Side-chain replacements in a minibinder for a putative pre-16S rRNA nuclease

The target, a putative pre-16S rRNA nuclease from an Acidobacteriota bacterium, possibly one domain of it: MVQDNKSPNPKELTDIKDAPGKGRLMCVDPGTRKIGVAVSDEMQMTVRPVELIVRRSWKNLLEKIVELIARYDARALVVGLPLGFEGGETEMSAEARDMARKFDLSLEIPVYLHDERLSTYTARGHLWKTGKEGDELRERLDAESAAVILSDFIETRNMIASRDA

The starting binder, an 87-residue minibinder: DERDESYYIAKQLLRLAKSGSGTDKQYEKLFKKLAKVNPGVHSGFKNQRSRERFAKKLASMSEKELKDLLAFIMDADIEDLDELLKR

Predicted complex (target, then binder):
Amino acid sequence: MVQDNKSPNPKELTDIKDAPGKGRLMCVDPGTRKIGVAVSDEMQMTVRPVELIVRRSWKNLLEKIVELIARYDARALVVGLPLGFEGGETEMSAEARDMARKFDLSLEIPVYLHDERLSTYTARGHLWKTGKEGDELRERLDAESAAVILSDFIETRNMIASRDA
Amino acid sequence: DERDESYYIAKQLLRLAKSGSGTDKQYEKLFKKLAKVNPGVHSGFKNQRSRERFAKKLASMSEKELKDLLAFIMDADIEDLDELLKR
């Protein structure tokens, strides 16, 4: 057992090549009012939102995530990294890094950070076309943002893989 | 109703898979329709290369793999889907 999948820091974007190529991936978006959760199918061809988690305690969040990981047999967790517009750290990105670190210490599956700067922008554009507004829009944005982040993670991994082939 | 439409499209996909003669374009067309009636599902990716990979994968799926994917997209119990799709 030379490799330890419980490293003290979650893998950065450059480690995305190590993400499992088969099995479901799960994603959380800590940058939303409620924490959006999305999963992929086992062949990583589609993603969809599956849960909104009300922000309460870390213990409550961890319990819900552990339950969802078991329900979907998720093989990795992706945590959105809400960097500032120009790529700088913010209070929210620091919270996301801390959340990812705590998940990495607590979970038996690998945890990845993924830059989400363009993903929420895409989700908002998509929902604008549906004509939804107000509180319904906010809840749909929270639900959709994790799915957009996860879709971008998978596509980025696939693009890197095809470049290296 | 959107659920009934989903099951109808899923049935067409499984029949196409069973025929062994479905083309990438036929699968892509049916999955596009399925995505329309299952909002929130992201089946497309950003670029043409990823779309081509997706269509190829759809055309090469076993019936079991396709059924699992359809159950995921439709948020349906596999057992209920099996029962409905046998009809």

The site has two sides. On one, target residues V39 to P49 form strands and a loop carrying D41, M43 and M45. On the other, a helical surface presents target A147, S151, D152, I154 and E155. The binder's loop around positions 41 to 47 reaches both sides, while its third and fourth helices lie mainly against the first. All structures and outcomes here are computed, and none has been confirmed by experiment. Each design is built from the current lead and compared with it, beginning with the starting binder.

If the binder takes on E to D at position 65 and L to S at position 69, its engagement with the target will likely be impaired. In the fourth helix, binder E65 rests on target M43 and binder L69 on target D41. Both replacements shorten the side chain and may remove packing, but the design has no reliable pose in which to check.

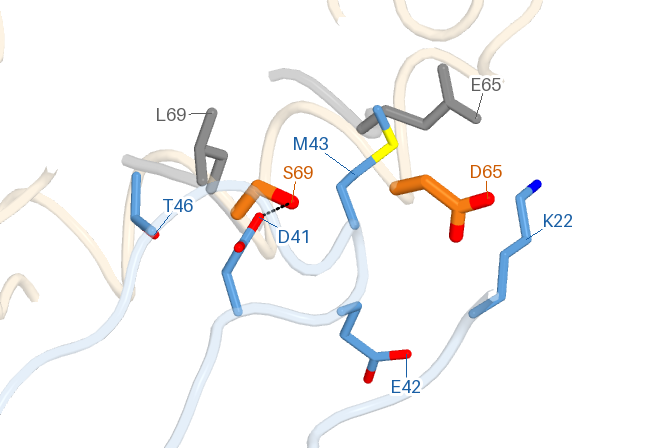
Binder E to D at position 65 and L to S at position 69 near target D41 and M43, with old side chains gray, new ones orange and target residues blue. The close-ups each come from a single predicted structure, whose polar contacts are dashed; the text follows the consensus of the predictions, so the two can differ.

The predicted outcome of R to G at position 53, K to E at position 57, L to V at position 58 and L to F at position 69 is a large loss of binding. Binder K57 and L58 normally help enclose target M45. The design changes both, puts a helix-loosening glycine nearby and adds bulk beside target D41. No convincing complex forms, and the blame cannot be divided.

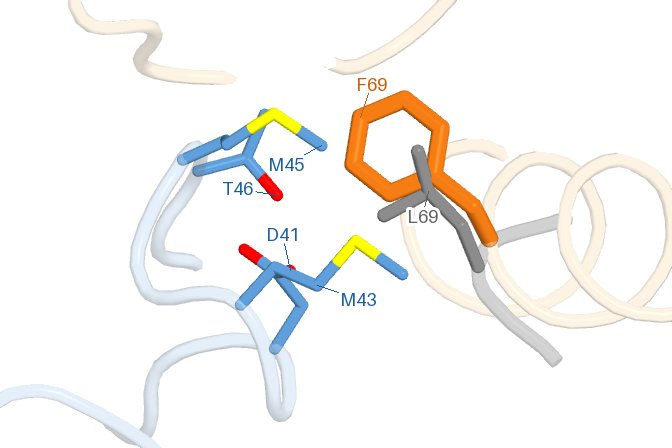
Binder L to F at position 69, with target D41, M43, M45 and T46.

In this model, R to E at position 49 appears to leave the binder no better or worse at binding. Either side chain only grazes target S162, which probably explains why reversing the charge matters so little. The starting binder remains the current lead.

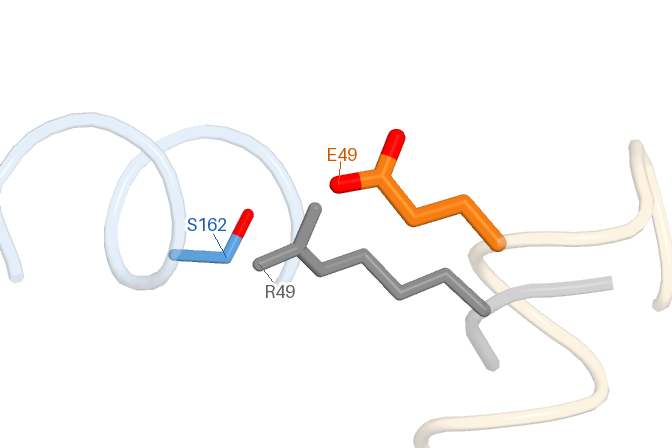
Binder R to E at position 49, with target S162.

With F to I at position 72 and D to T at position 75, engagement will likely be impaired. Binder F72 spreads its ring across target V39 to D41 and T46 to R48, and binder D75 forms a salt bridge with that arginine. Isoleucine lacks the flat face and threonine the charge, so either could explain why the placement becomes uncertain.

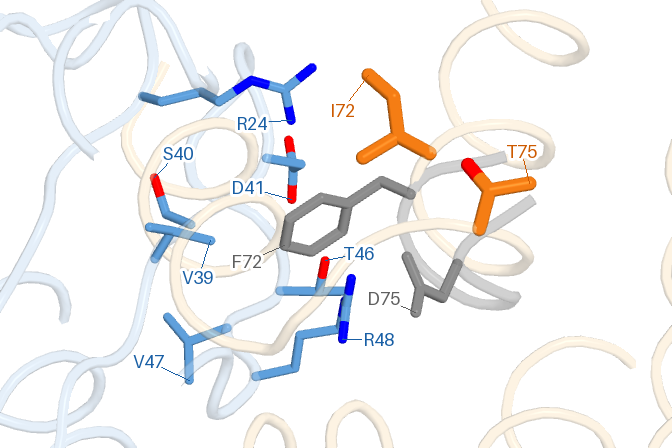
Binder F to I at position 72 and D to T at position 75, laid onto the earlier pose, with target V39, D41, T46 and R48.

The computed outcome of R to A at position 49 and F to K at position 72 is a large loss of binding. No dependable pose emerges. Since position 49 has already tolerated a charge reversal, suspicion falls on the lysine, which trades a broad ring for a positive charge near target R24 and R48.

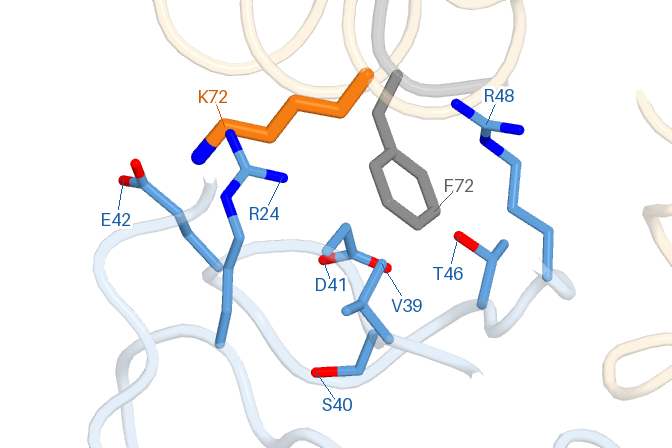
Binder F to K at position 72, laid onto the earlier pose, with target R24, D41 and R48.

In this model, K to R at position 18 and S to V at position 43 appear to leave the binder better at binding. Position 18 makes no lasting target contact either way. Binder S43 only brushes target M45 and T46, whereas valine settles against the threonine, and binder H42 gains packing on target E144. The added nonpolar surface is the likelier cause. This design becomes the current lead.

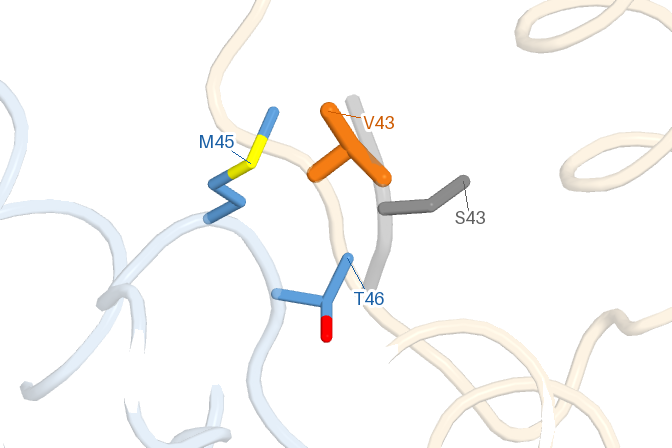
Binder S to V at position 43, with target M45 and T46.

If the binder takes on V to I at position 41, H to V at position 42, G to V at position 44 and L to I at position 70, its engagement will likely be enhanced. Binder I41 keeps the contacts with target T46 and R48, and position 70 stays off the interface. Binder V42 gives up histidine's packing and its hydrogen bond to target E144, but keeps the backbone bond to target V47.

Binder V44, unlike the glycine, makes a backbone hydrogen bond with target M45 and packs against target M45, T46, S151, I154 and E155, although binder V43 loses its packing. Valine favors extended backbones, so it may help the loop pair with the target like a strand. All four replacements carry forward.

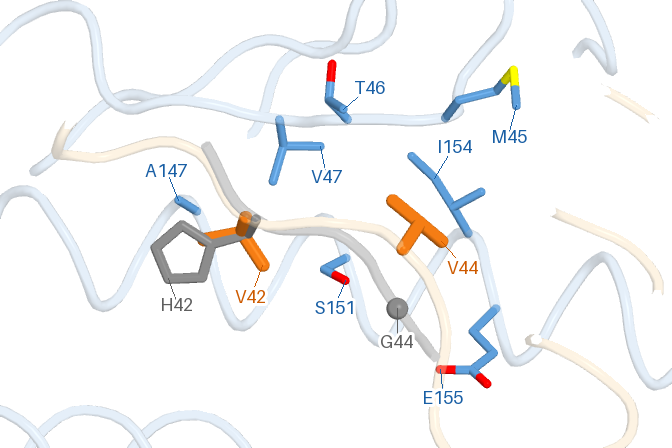
Binder H to V at position 42 and G to V at position 44, with target M45, V47, S151, I154 and E155.

The predicted outcome of S to R at position 50 and E to Q at position 65 is a loss of binding. Binder S50 hydrogen-bonds to target E155, whereas arginine hardly reaches it despite the opposite charge. Binder K46 also loses its salt bridge to target D152. Position 65 skims target M43 before and after, so the long arginine is the likelier problem.

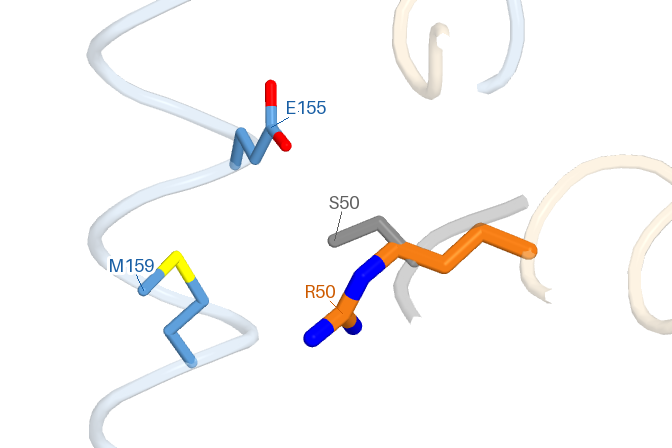
Binder S to R at position 50, with target E155 and M159.

In this model, V to F at position 44 and F to Y at position 54 appear to leave the binder worse at binding. Binder Y54 stays on target M45 and adds a hydrogen bond to target N158. Binder F44, however, holds only target M45, losing valine's contacts with the target helix. The ring may be too large for that space.

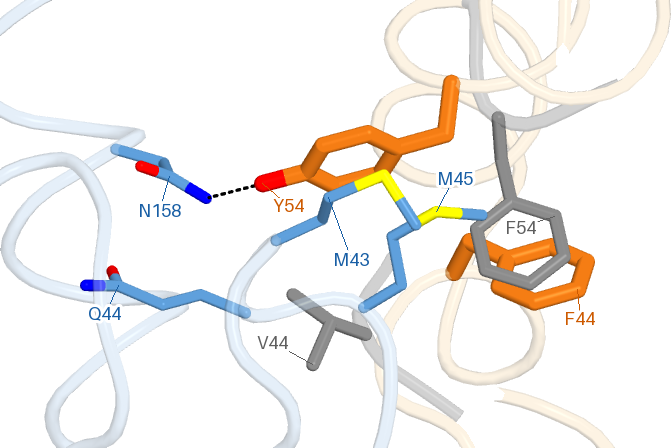
Binder V to F at position 44 and F to Y at position 54, with target M45 and N158 and the old binder laid onto the new pose.

With I to Y at position 41, K to L at position 57, M to L at position 61 and F to M at position 72, engagement will likely be severely impaired. These replacements disturb the packing around target R48 and around target M43 and M45 at once, and the pose becomes too uncertain to single one out.

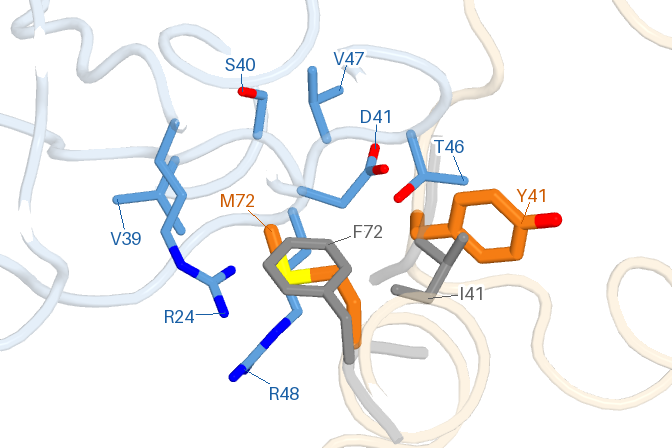
Binder I to Y at position 41 and F to M at position 72, with target V39, T46, V47 and R48.

The computed outcome of L to R at position 58 and F to M at position 72 is a large loss of binding. Arginine brings charge where leucine covers the nonpolar target M45, and methionine offers a flexible chain in place of a rigid ring. Either might account for the lack of a credible complex.

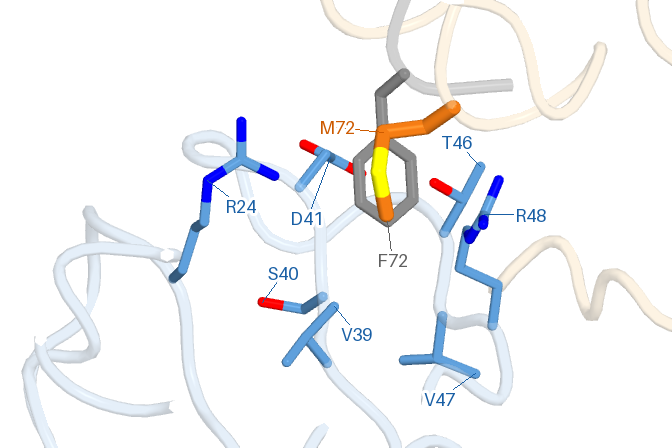
Binder F to M at position 72, with target V39, D41, T46 and R48.

In this model, L to K at position 69 appears to leave the binder much worse at binding. Leucine packs against target D41, and a lysine might seem a natural partner for that acid, yet this replacement alone leaves no trustworthy pose. The position probably depends more on leucine's fit than on charge pairing.

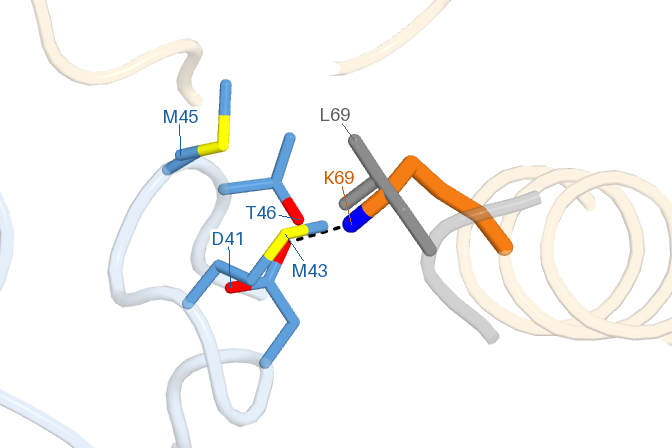
Binder L to K at position 69, with target D41, M43, M45 and T46.

If the binder takes on F to M at position 54 and F to Y at position 72, its engagement will likely be impaired. Binder M54 still touches target M45. Binder Y72 hydrogen-bonds to the backbone of target V39, but loses packing on target V39 and T46 and the backbone bond to target R48. The salt bridge from binder K46 also disappears. Accommodating the hydroxyl may shift the ring.

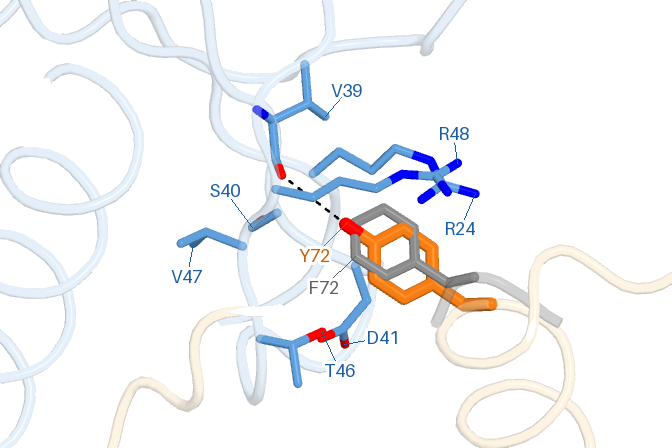
Binder F to Y at position 72, with target V39, S40, D41, T46 and R48.

The predicted outcome of V to T at position 43 and F to S at position 45 is a gain in binding. In the current lead, both old side chains make only glancing contact. Binder T43 and S45 form hydrogen bonds involving backbone atoms with target S151 and E155, respectively. Smaller or more polar residues may let the loop sit better against the helix. Both replacements are kept.

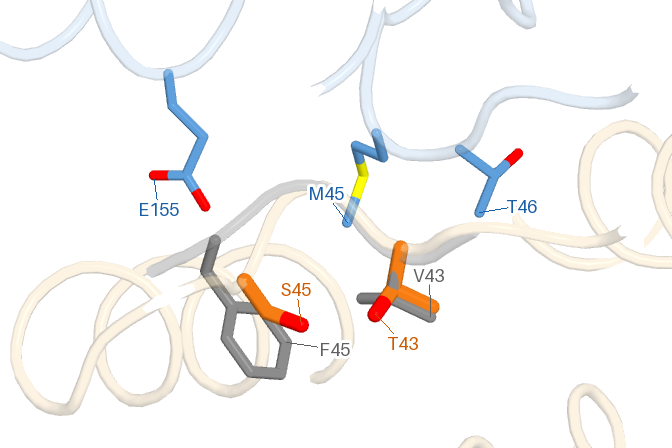
Binder V to T at position 43 and F to S at position 45, with target M45, T46 and E155.

In this model, F to M at position 31 appears to leave the binder better at binding. Binder F31, in the second helix, touches target T46, while methionine makes no steady target contact. Binder V42 gains packing on target S151 as binder T43 loses its bond there. These contacts do not clearly explain the gain. The design becomes the current lead.

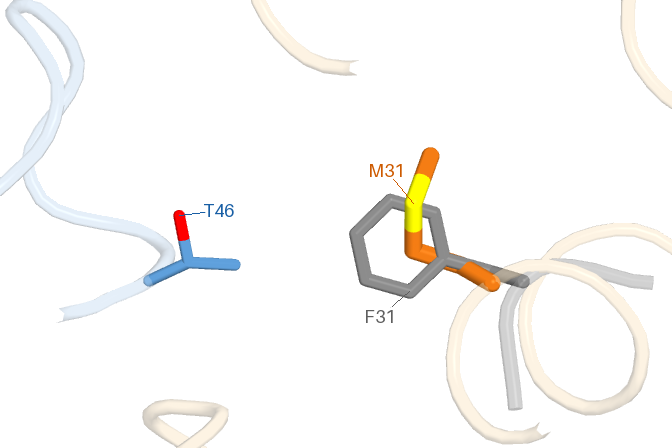
Binder F to M at position 31, with target T46.

With L to Q at position 69 and F to R at position 72, engagement will likely be severely impaired. Binder Q69 swaps packing on target D41 and T46 for hydrogen bonds to them. Binder R72 keeps the backbone bond to target R48, but loses the ring's packing and lies close to the like-charged target R24. The new bonds apparently cannot compensate.

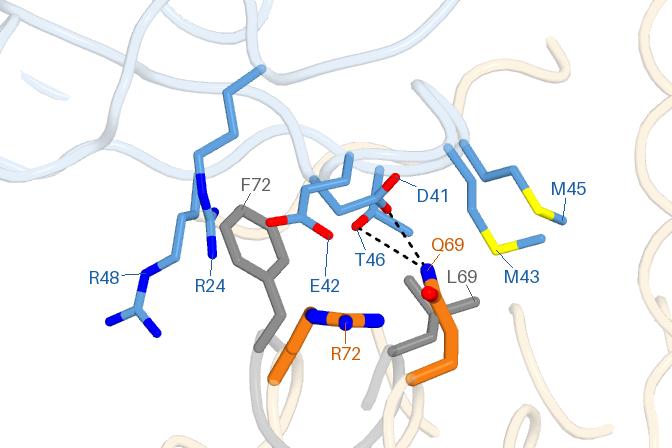
Binder L to Q at position 69 and F to R at position 72, with target R24, D41, T46 and R48.

The computed outcome of F to W at position 54 is no real change in binding. Tryptophan still packs on target M45 and adds a hydrogen bond to its backbone, but binder V42 and L69 lose contacts with target S151 and T46, respectively, as others form. The changes may cancel, and phenylalanine stays.

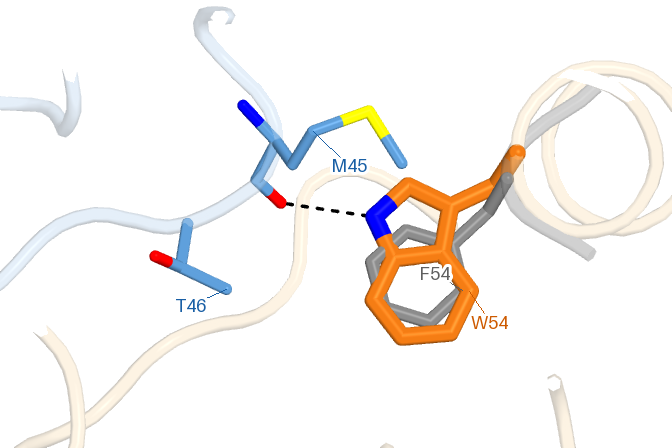
Binder F to W at position 54, with target M45 and T46.

In this model, E to Q at position 65 appears to leave the binder no better or worse at binding. Its contact with target M43 lightens, and the charge seems dispensable. This supports suspecting the arginine at position 50 in the earlier pair, although that design came from a different lead.

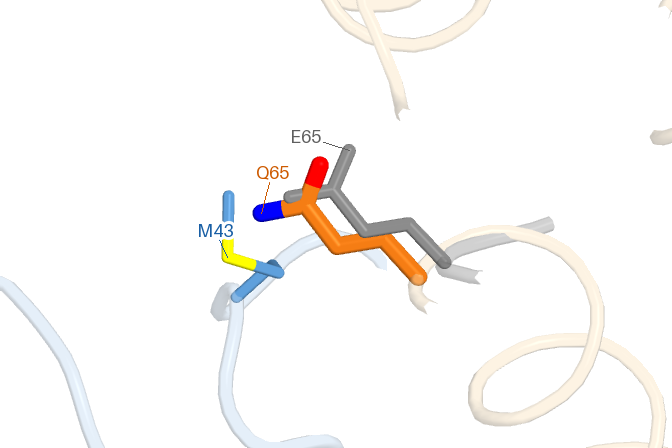
Binder E to Q at position 65, with target M43.

The best design overall is the lead established by F to M at position 31. It carries R18, M31, I41, V42, T43, V44, S45 and I70, and is predicted to bind far better than the starting binder.

Its sequence is: DERDESYYIAKQLLRLARSGSGTDKQYEKLMKKLAKVNPGIVTVSKNQRSRERFAKKLASMSEKELKDLIAFIMDADIEDLDELLKR

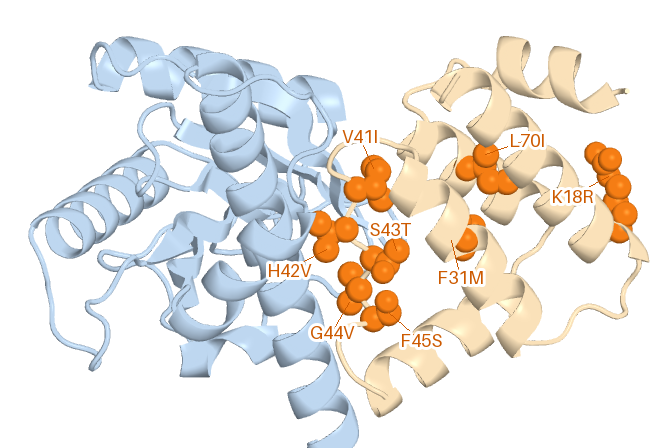
The final complex, with the target pale blue, the binder pale orange and side chains that differ from the start as orange spheres.

For this target, the predictions favor a binder loop that pairs backbone to backbone with target V47 and M45, using compact valines at positions 42 and 44 and small polar residues at 43 and 45. Binder K46 and S50 supply polar partners for target D152 and E155. Binder F54, K57, L58 and M61 surround target M45 with nonpolar surface, with tryptophan tolerated at 54. In the fourth helix, the predictions favor leucine at 69, phenylalanine at 72 and an acid at 75 facing target R48. Every design that changes 69 or 72 fares worse, though 72 is never changed alone.

The predictions argue against lysine at 69 and, less directly, against positive charge at 58 or 72, a bulky ring at 44 and a long side chain at 50. Binder positions 49 and 65 appear more forgiving, and an extra hydrogen bond seldom seems worth the loss of close packing.